Engineer: The target is excisionase: MTLLTAQEIMQKYHYKKSTFYERRKECLLSDYQDAVILDGKTLINERRWEEFIQYRSEKKKRKLMGID

The starting antibody Fv, with heavy (HC) and light (LC) chains each numbered sequentially: VH: EVQLLESGGGLVQPGGSLRLSCAASGFTFSTHDMSWVRQAPGKGLEWVSSIHVILGETYYADSVKGRFTISRDNSKNTLYLQMNSLRAEDTAVYYCARDYKEPGQPPIPFAVWGQGTTVTVSS VL: QAVLTQPASLSASPGASASLTCTLRSGINVRFFPIYWYQQKPGSPPQYLLRYHSDSDKQQGSGVPSRFSGSKDASANAGILLISGLQSEDEADYYCMIRDYIVLVFGGGTKLTVL

Computed backbone of the complex, before any changes:
Amino acid sequence: MTLLTAQEIMQKYHYKKSTFYERRKECLLSDYQDAVILDGKTLINERRWEEFIQYRSEKKKRKLMGID
Amino acid sequence: EVQLLESGGGLVQPGGSLRLSCAASGFTFSTHDMSWVRQAPGKGLEWVSSIHVILGETYYADSVKGRFTISRDNSKNTLYLQMNSLRAEDTAVYYCARDYKEPGQPPIPFAVWGQGTTVTVSS
Amino acid sequence: QAVLTQPASLSASPGASASLTCTLRSGINVRFFPIYWYQQKPGSPPQYLLRYHSDSDKQQGSGVPSRFSGSKDASANAGILLISGLQSEDEADYYCMIRDYIVLVFGGGTKLTVL
Repeated sequence: MTLLTAQEIMQKYHYKKSTFYERRKECLLSDYQDAVILDGKTLINERRWEEFIQYRSEKKKRKLMGID
Repeated sequence: EVQLLESGGGLVQPGGSLRLSCAASGFTFSTHDMSWVRQAPGKGLEWVSSIHVILGETYYADSVKGRFTISRDNSKNTLYLQMNSLRAEDTAVYYCARDYKEPGQPPIPFAVWGQGTTVTVSS
Repeated sequence: QAVLTQPASLSASPGASASLTCTLRSGINVRFFPIYWYQQKPGSPPQYLLRYHSDSDKQQGSGVPSRFSGSKDASANAGILLISGLQSEDEADYYCMIRDYIVLVFGGGTKLTVL
């Protein structure tokens, strides 16, 4: 299990600060919220975060195709 | 022991209002996401609304948006559902439900249920 | 088109197995959705049974017998609840549910009769 800091995730995925915190909020409201560990600081389970990103990509694809 | 007890149901006319309460005990109420789920007579389950710990975010089924308001009072360990502009199709048993989360595991929606309170919307 | 479709009823004999399906609407791929299952007996609130996403990402509810299990049929775009060794107390309504971000959606439910 690999835990990354918010800064490490932002660097890995090339997120601006605002983008990361919006994604974190989306993640915390999803079935993948266990990817986010709030213990004084934000830590991210990398494997679970990657699964959340795949889910989010599929949801975005459905919206673009009008399948919602 | 985790317990959820709904109250405030009753008979109300269309266009009327009703406030449901859910008294919670046996767990740390303020750290758990909570939901209302309803079941019309002889019908299936329908999610109504959820309140999330994250920034107090609230979400509603399309069928109740603009008419129902979910809220919580952590000092009283109580969840509320304010129901306005009630319609016949709102007639149902209303259940209070709590998410369950084991450390390091994905959450489980509606893991614990109350006994329900009955709302009847009729002239 | 309903988001989740379950057959209205199913009958099976004591000791046999019942396979309850929960089919996602075209365009919503079962691969991305953990499937949650709930049991409701007459006069009682629903009870959580289990969650199945994959063989490495599943969870059995507390006190739920191991004869209840989840799976998916990707070709049918469906979640499956398998109940083996059917007992008379398994006669109940069974609901599947998914979370699509902030929206939670139940299937219509399947009434299982054990005869």

Analyst: Every structure and every shift in binding here is a computed prediction, unconfirmed by measurement.

Engineer: The first step is LC R99S/Y101K. Arg99 salt-bridges target Asp31, while Tyr101 touches target Glu26, Leu29 and Tyr55. If built, would this beat the starting design?

Analyst: Probably not; it is predicted to fall far short. No reliable binding pose emerges, perhaps because both the salt bridge and the aromatic ring are gone.

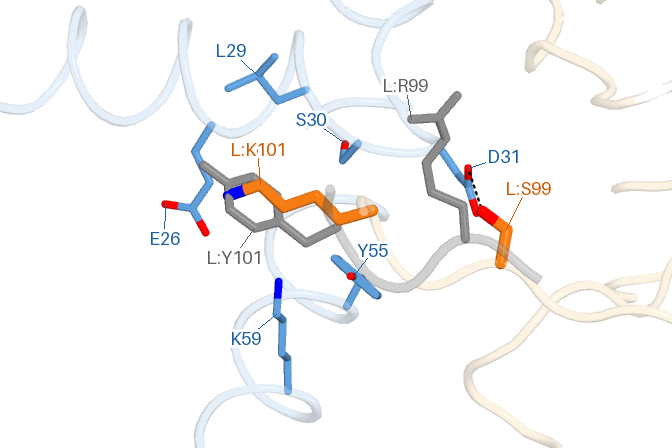
LC R99S/Y101K, with old side chains gray, new ones orange and target residues, including Leu29, Asp31 and Tyr55, blue. Each close-up shows one of several predicted models, with close polar atoms joined by dashes; the text goes by what most predictions agree on, which may be fewer bonds.

Engineer: HC Tyr59 rests on target Leu29, and HC Pro106 on target Asp34. Would ordering Y59D/P106L give me a better binder?

Analyst: No, a much worse one is expected, with no dependable pose. Aspartate probably suits the hydrophobic leucine poorly, though either substitution could be responsible.

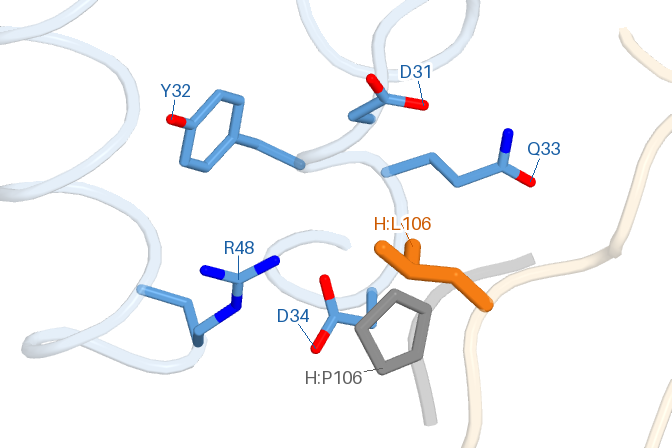
HC P106L near target Asp31, Gln33 and Asp34.

Engineer: HC Gln105 grazes target Asp34, and LC Phe32 lies against target Gln54, Tyr55 and Glu58. Is HC Q105K/LC F32I an improvement?

Analyst: No, a predicted setback. Lys105 still only grazes. Ile32 keeps a backbone hydrogen bond to target Tyr32 but loses Gln54, suggesting the ring covers this helix better.

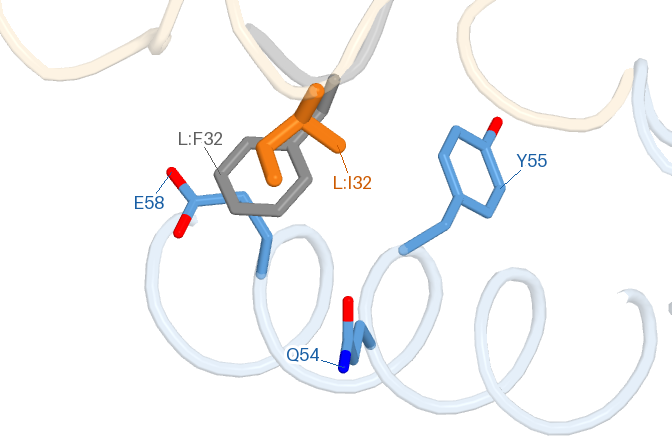
LC F32I beside target Gln54, Tyr55 and Glu58.

Engineer: LC Arg31 brushes target Gln54. LC Asp100 hydrogen-bonds to target Tyr55 and salt-bridges target Lys59 and Arg62. Would R31H/D100W beat the best design so far?

Analyst: Probably not; it is modelled as far weaker, with its placement uncertain. Removing the acid from two basic partners is a likely cost.

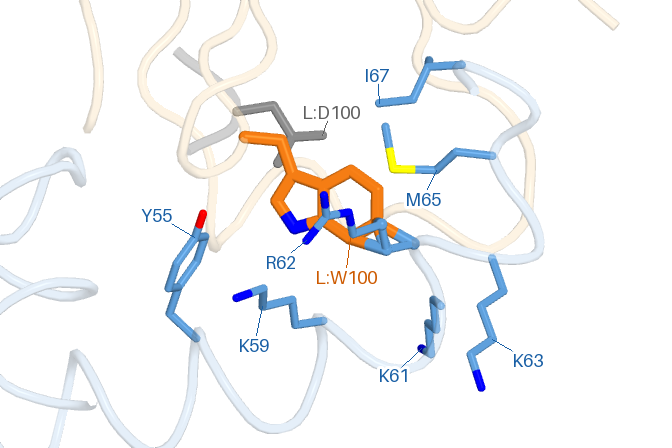
LC D100W near target Tyr55, Lys59 and Arg62.

Engineer: HC H52F/LC F32D replaces the histidine on target Leu29 and the ring on target Tyr55. Would that give me a better binder?

Analyst: No, a worse one by prediction. The pose is unresolved, but Asp32 would plausibly sacrifice packing and repel target Glu58.

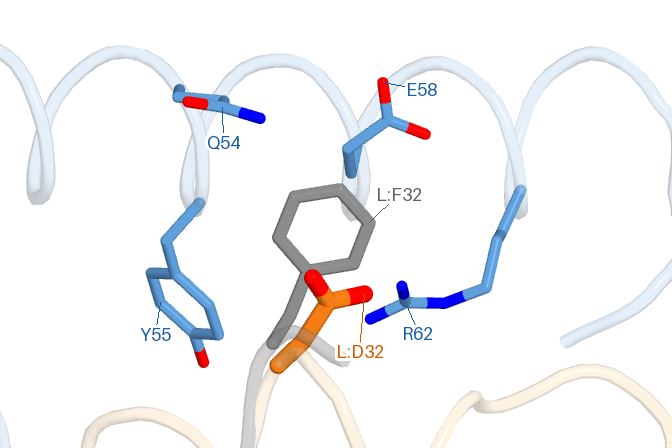
LC F32D beside target Tyr55, Glu58 and Arg62.

Engineer: Is HC P106Q/LC N29R an improvement? The proline meets target Asp34, and the asparagine skims target Glu58.

Analyst: No, it is predicted to lose ground. Gln106 packs against target Asp31 and hydrogen-bonds to its backbone, and Arg29 salt-bridges Glu58. LC Tyr36 loses its packing on Asp31, which may outweigh those gains.

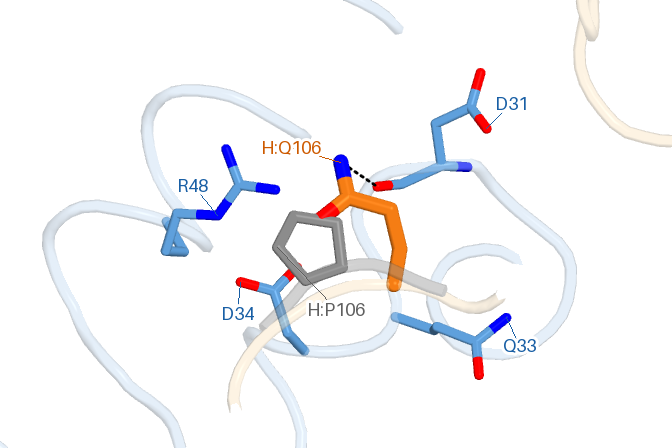
HC P106Q near target Asp31 and Asp34.

Engineer: LC D100F/Y101R replaces the acid paired with target Lys59 and Arg62, and the tyrosine on target Leu29. Would it come out ahead?

Analyst: Probably not; predictions put it far behind, without a trustworthy pose. Losing an acid and adding a base likely mismatches that positive patch.

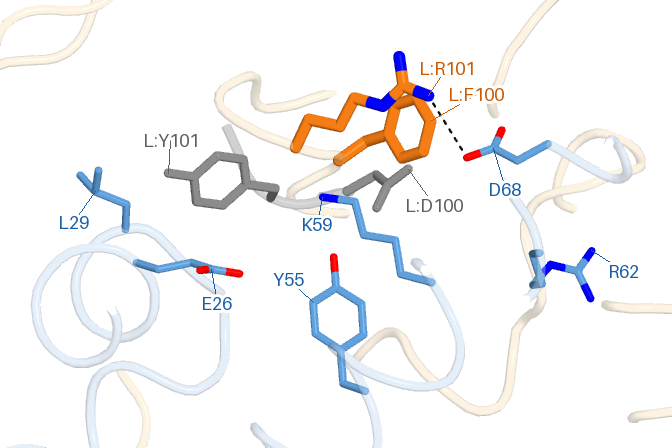
LC D100F/Y101R near target Leu29, Tyr55, Lys59 and Arg62.

Engineer: HC Glu57 salt-bridges target Lys25, and LC Phe32 covers target Tyr55. Would ordering HC E57N/LC F32L get me a better binder?

Analyst: No, a far worse one is expected. Its pose is unclear; losing the charge pair, the ring or both may explain it.

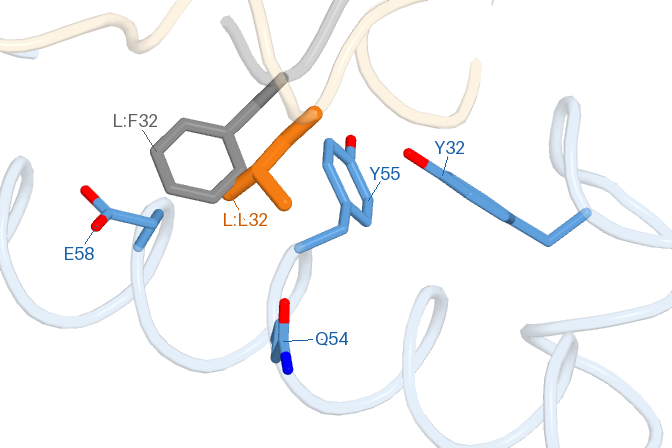
LC F32L beside target Tyr32, Gln54, Tyr55 and Glu58.

Engineer: HC F110L/LC F32D changes that same ring, plus HC Phe110, which has no stable target contact. Is it an improvement?

Analyst: No, a large predicted decline, with no settled pose. Besides the lost LC ring, Leu110 might disturb support for its loop.

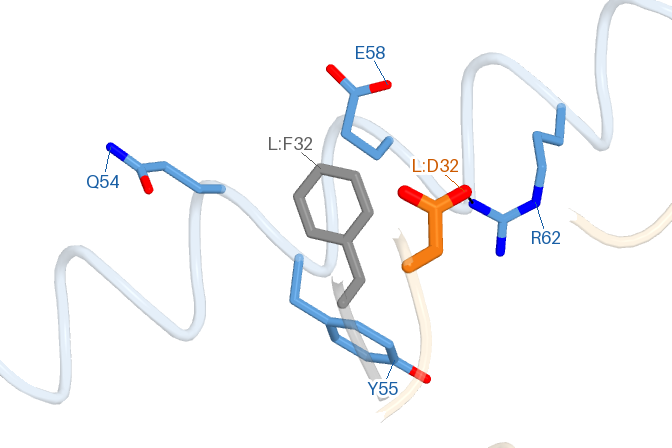
LC F32D near target Gln54, Tyr55 and Glu58.

Engineer: LC His53 hardly reaches target Tyr32, while LC Asp100 pairs with target Lys59 and Arg62. Would H53Y/D100R beat the best design so far?

Analyst: Probably not; it is computed to be much weaker. Its placement is unreliable, but arginine would presumably repel both basic residues.

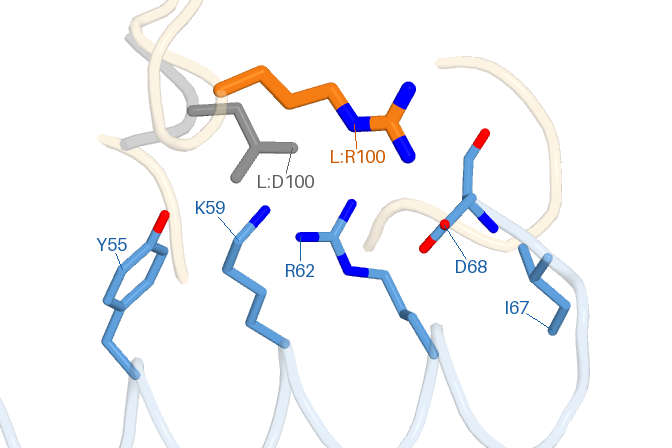
LC D100R, overlaid on the earlier design's pose, near target Lys59 and Arg62.

Engineer: LC Tyr36 hydrogen-bonds to target Asp31, which LC Arg99 salt-bridges. Would Y36F/R99Y give me a better binder?

Analyst: No, predictions give a much worse one and no firm pose. Removing both hydroxyl and positive charge probably leaves Asp31 poorly partnered.

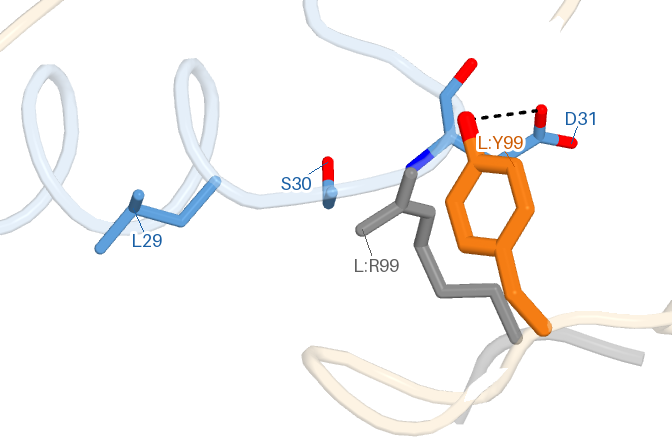
LC R99Y beside target Leu29, Ser30 and Asp31.

Engineer: Is HC P107H/LC D100L an improvement? The proline sits on target Gln33, and the aspartate holds target Lys59 and Arg62.

Analyst: No, a large predicted setback, with an uncertain pose. Leucine cannot form those salt bridges, a likely problem for every Asp100 substitution so far.

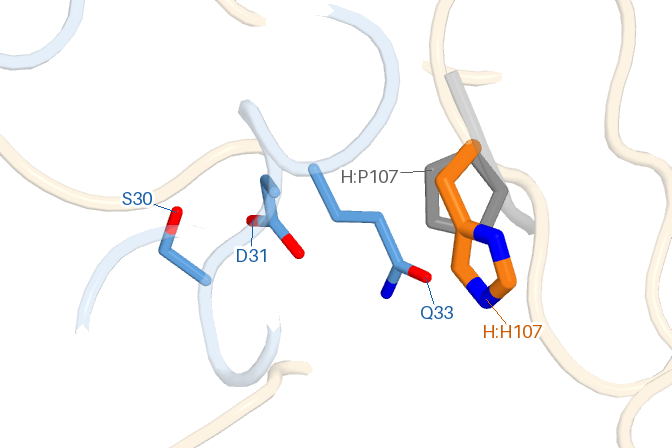
HC P107H near target Ser30, Asp31 and Gln33.

Engineer: HC Thr58 makes no lasting target contact, and LC His53 only brushes target Tyr32. Would HC T58P/LC H53K beat the starting design?

Analyst: Most likely, yes; it is predicted to bind better, and both substitutions carry forward. Lys53 packs against Tyr32, hydrogen-bonds to it and salt-bridges target Glu51, so its length and charge seem suitable. Pro58 stays off the target but may shape its loop, as HC Leu55 gains packing on target Leu28 and Leu29. Neither substitution can be credited alone.

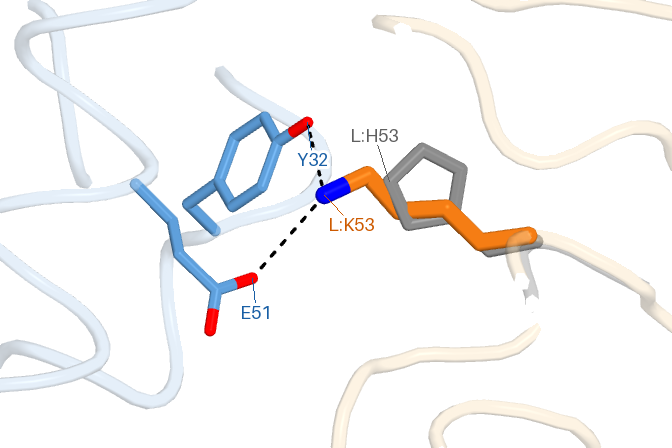
LC H53K beside target Tyr32 and Glu51.

Engineer: In this design, HC Ile54 contacts target Leu38, and LC Ser26 grazes target Ile67. Would adding HC I54K/LC S26I give me a better binder?

Analyst: No, a worse one is expected. Both contacts persist, and LC Arg25 gains a salt bridge to target Asp68, so the contacts don't explain the decline.

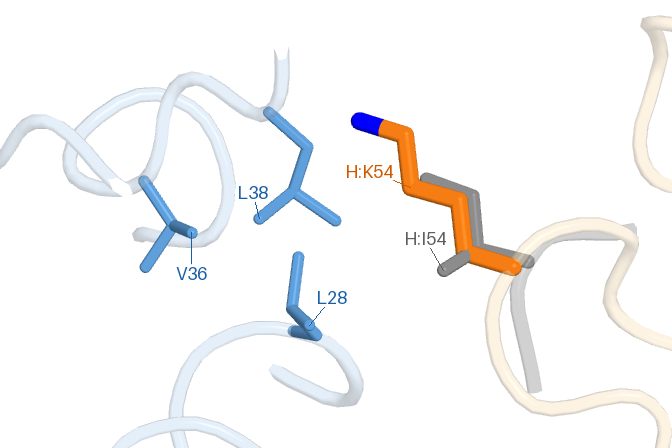
HC I54K near target Leu28, Val36 and Leu38.

Engineer: HC Asp33 has no consistent target contact; LC Asp57 salt-bridges target Arg48, near target Glu51. Is HC D33L/LC D57E an improvement?

Analyst: No, predicted binding drops sharply. Glu57 keeps the same neighbours and Leu33 stays uninvolved, but HC Lys101 loses its hydrogen bond to target Gln33, and LC Lys53 its bridge to Glu51. The damage may be indirect.

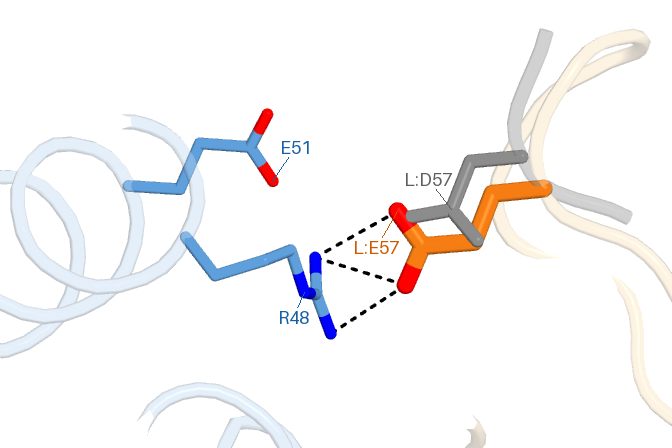
LC D57E beside target Arg48 and Glu51.

Engineer: LC Pro34 rests on target Asp31, and LC Ile102 on target Leu29. If built, would P34F/I102H beat the best design so far?

Analyst: Most likely, yes, by a wide predicted margin, so both are kept. Phe34 spans target Asp31 and Tyr32, while His102 only skims Leu29. HC His52, Leu55 and Lys101 lose contacts with target Leu29, Lys25 and Gln33, respectively. The added aromatic packing may outweigh these losses, though its effect isn't isolated.

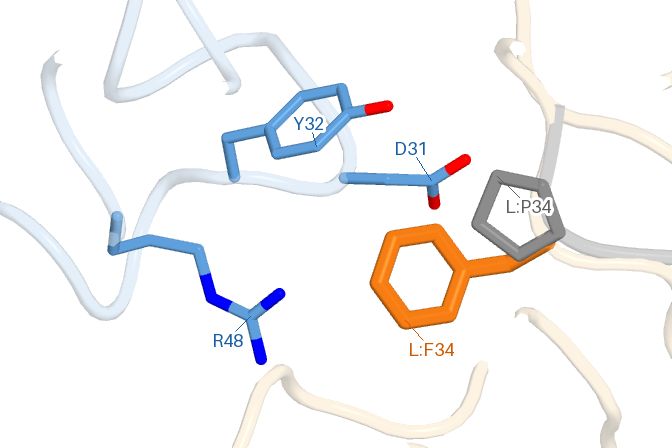
LC P34F near target Asp31, Tyr32 and Arg48.

Engineer: HC Tyr59 still touches target Leu29, and HC Pro106 target Asp34. Would ordering Y59F/P106K give me a better binder?

Analyst: No, an equivalent one by prediction, so neither is kept. Phe59 retains Leu29. Lys106 retains Asp34 and adds packing, a hydrogen bond and a salt bridge at target Asp31. However, LC Arg99 loses its bridge to Asp31, and HC Glu57 its bridge to target Lys25, plausibly cancelling the gain.

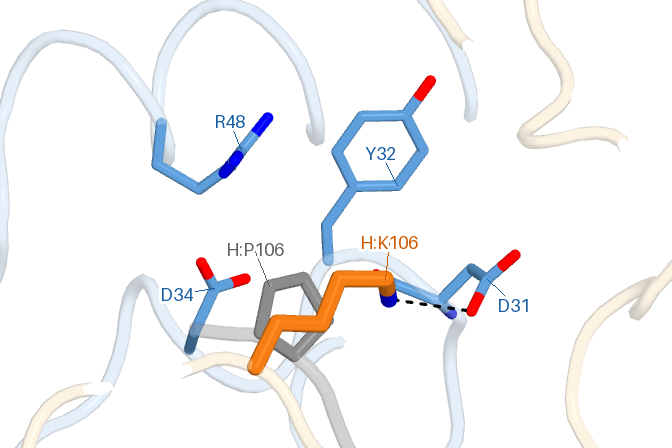
HC P106K near target Asp31 and Asp34.

Engineer: HC Leu55 meets target Leu28 and Leu29. LC Tyr101 nestles among target Glu26, Leu29, Ser30, Phe52, Tyr55 and Lys59. Is HC L55F/LC Y101S an improvement?

Analyst: No, it is modelled as weaker. Phe55 adds target Lys25 and HC His52 regains Leu29, but Ser101 keeps only the backbone hydrogen bond to Tyr55, and LC Asp100 stops packing against Lys59. Vacating the tyrosine's pocket probably dominates.

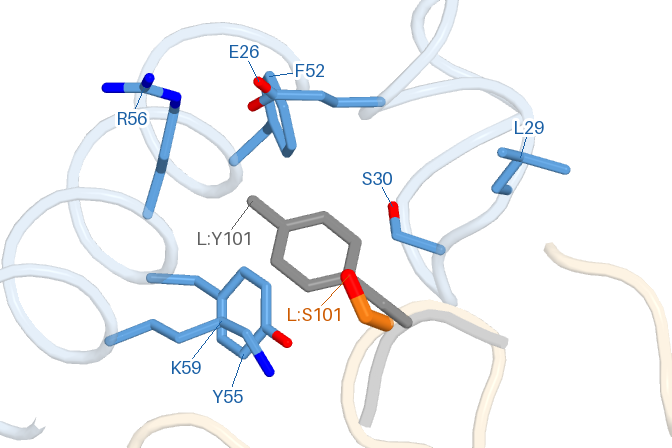
LC Y101S among target Glu26, Leu29, Phe52, Tyr55 and Lys59.

Engineer: Which design is best overall?

Analyst: The one carrying HC T58P and LC P34F/H53K/I102H, predicted to bind far better than the start: VH: EVQLLESGGGLVQPGGSLRLSCAASGFTFSTHDMSWVRQAPGKGLEWVSSIHVILGEPYYADSVKGRFTISRDNSKNTLYLQMNSLRAEDTAVYYCARDYKEPGQPPIPFAVWGQGTTVTVSS VL: QAVLTQPASLSASPGASASLTCTLRSGINVRFFFIYWYQQKPGSPPQYLLRYKSDSDKQQGSGVPSRFSGSKDASANAGILLISGLQSEDEADYYCMIRDYHVLVFGGGTKLTVL

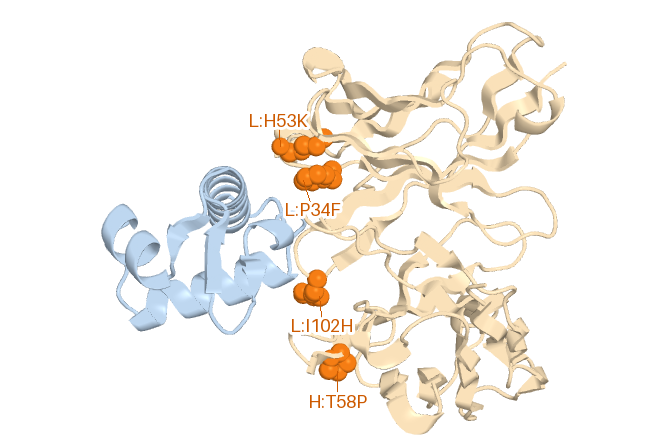
The final complex, with the target pale blue, the binder pale orange and the substituted side chains as orange spheres.

Engineer: What does this target want from a binder?

Analyst: Substitutions came in pairs, so individual roles are inferred. The predictions favor light-chain aromatics: Phe32 and Phe33 on target Tyr55, Phe34 over target Asp31 and Tyr32, and Tyr101 between target Leu29 and Tyr55.

They also favor matched polar partners: LC Asp100 for target Lys59 and Arg62, LC Arg99 and Tyr36 for target Asp31, LC Asp57 for target Arg48, and HC Glu57 for target Lys25. The long LC Lys53 reaches target Tyr32, while HC Ile54, Leu55 and Tyr59 give hydrophobic cover to target Leu28, Leu29 and Leu38.

They disfavor removing the acid at LC 100, losing the rings at LC 32 and 101, or putting charge at HC 54 or 59. An extra salt bridge is no guarantee of better predicted binding, especially when it displaces an existing contact.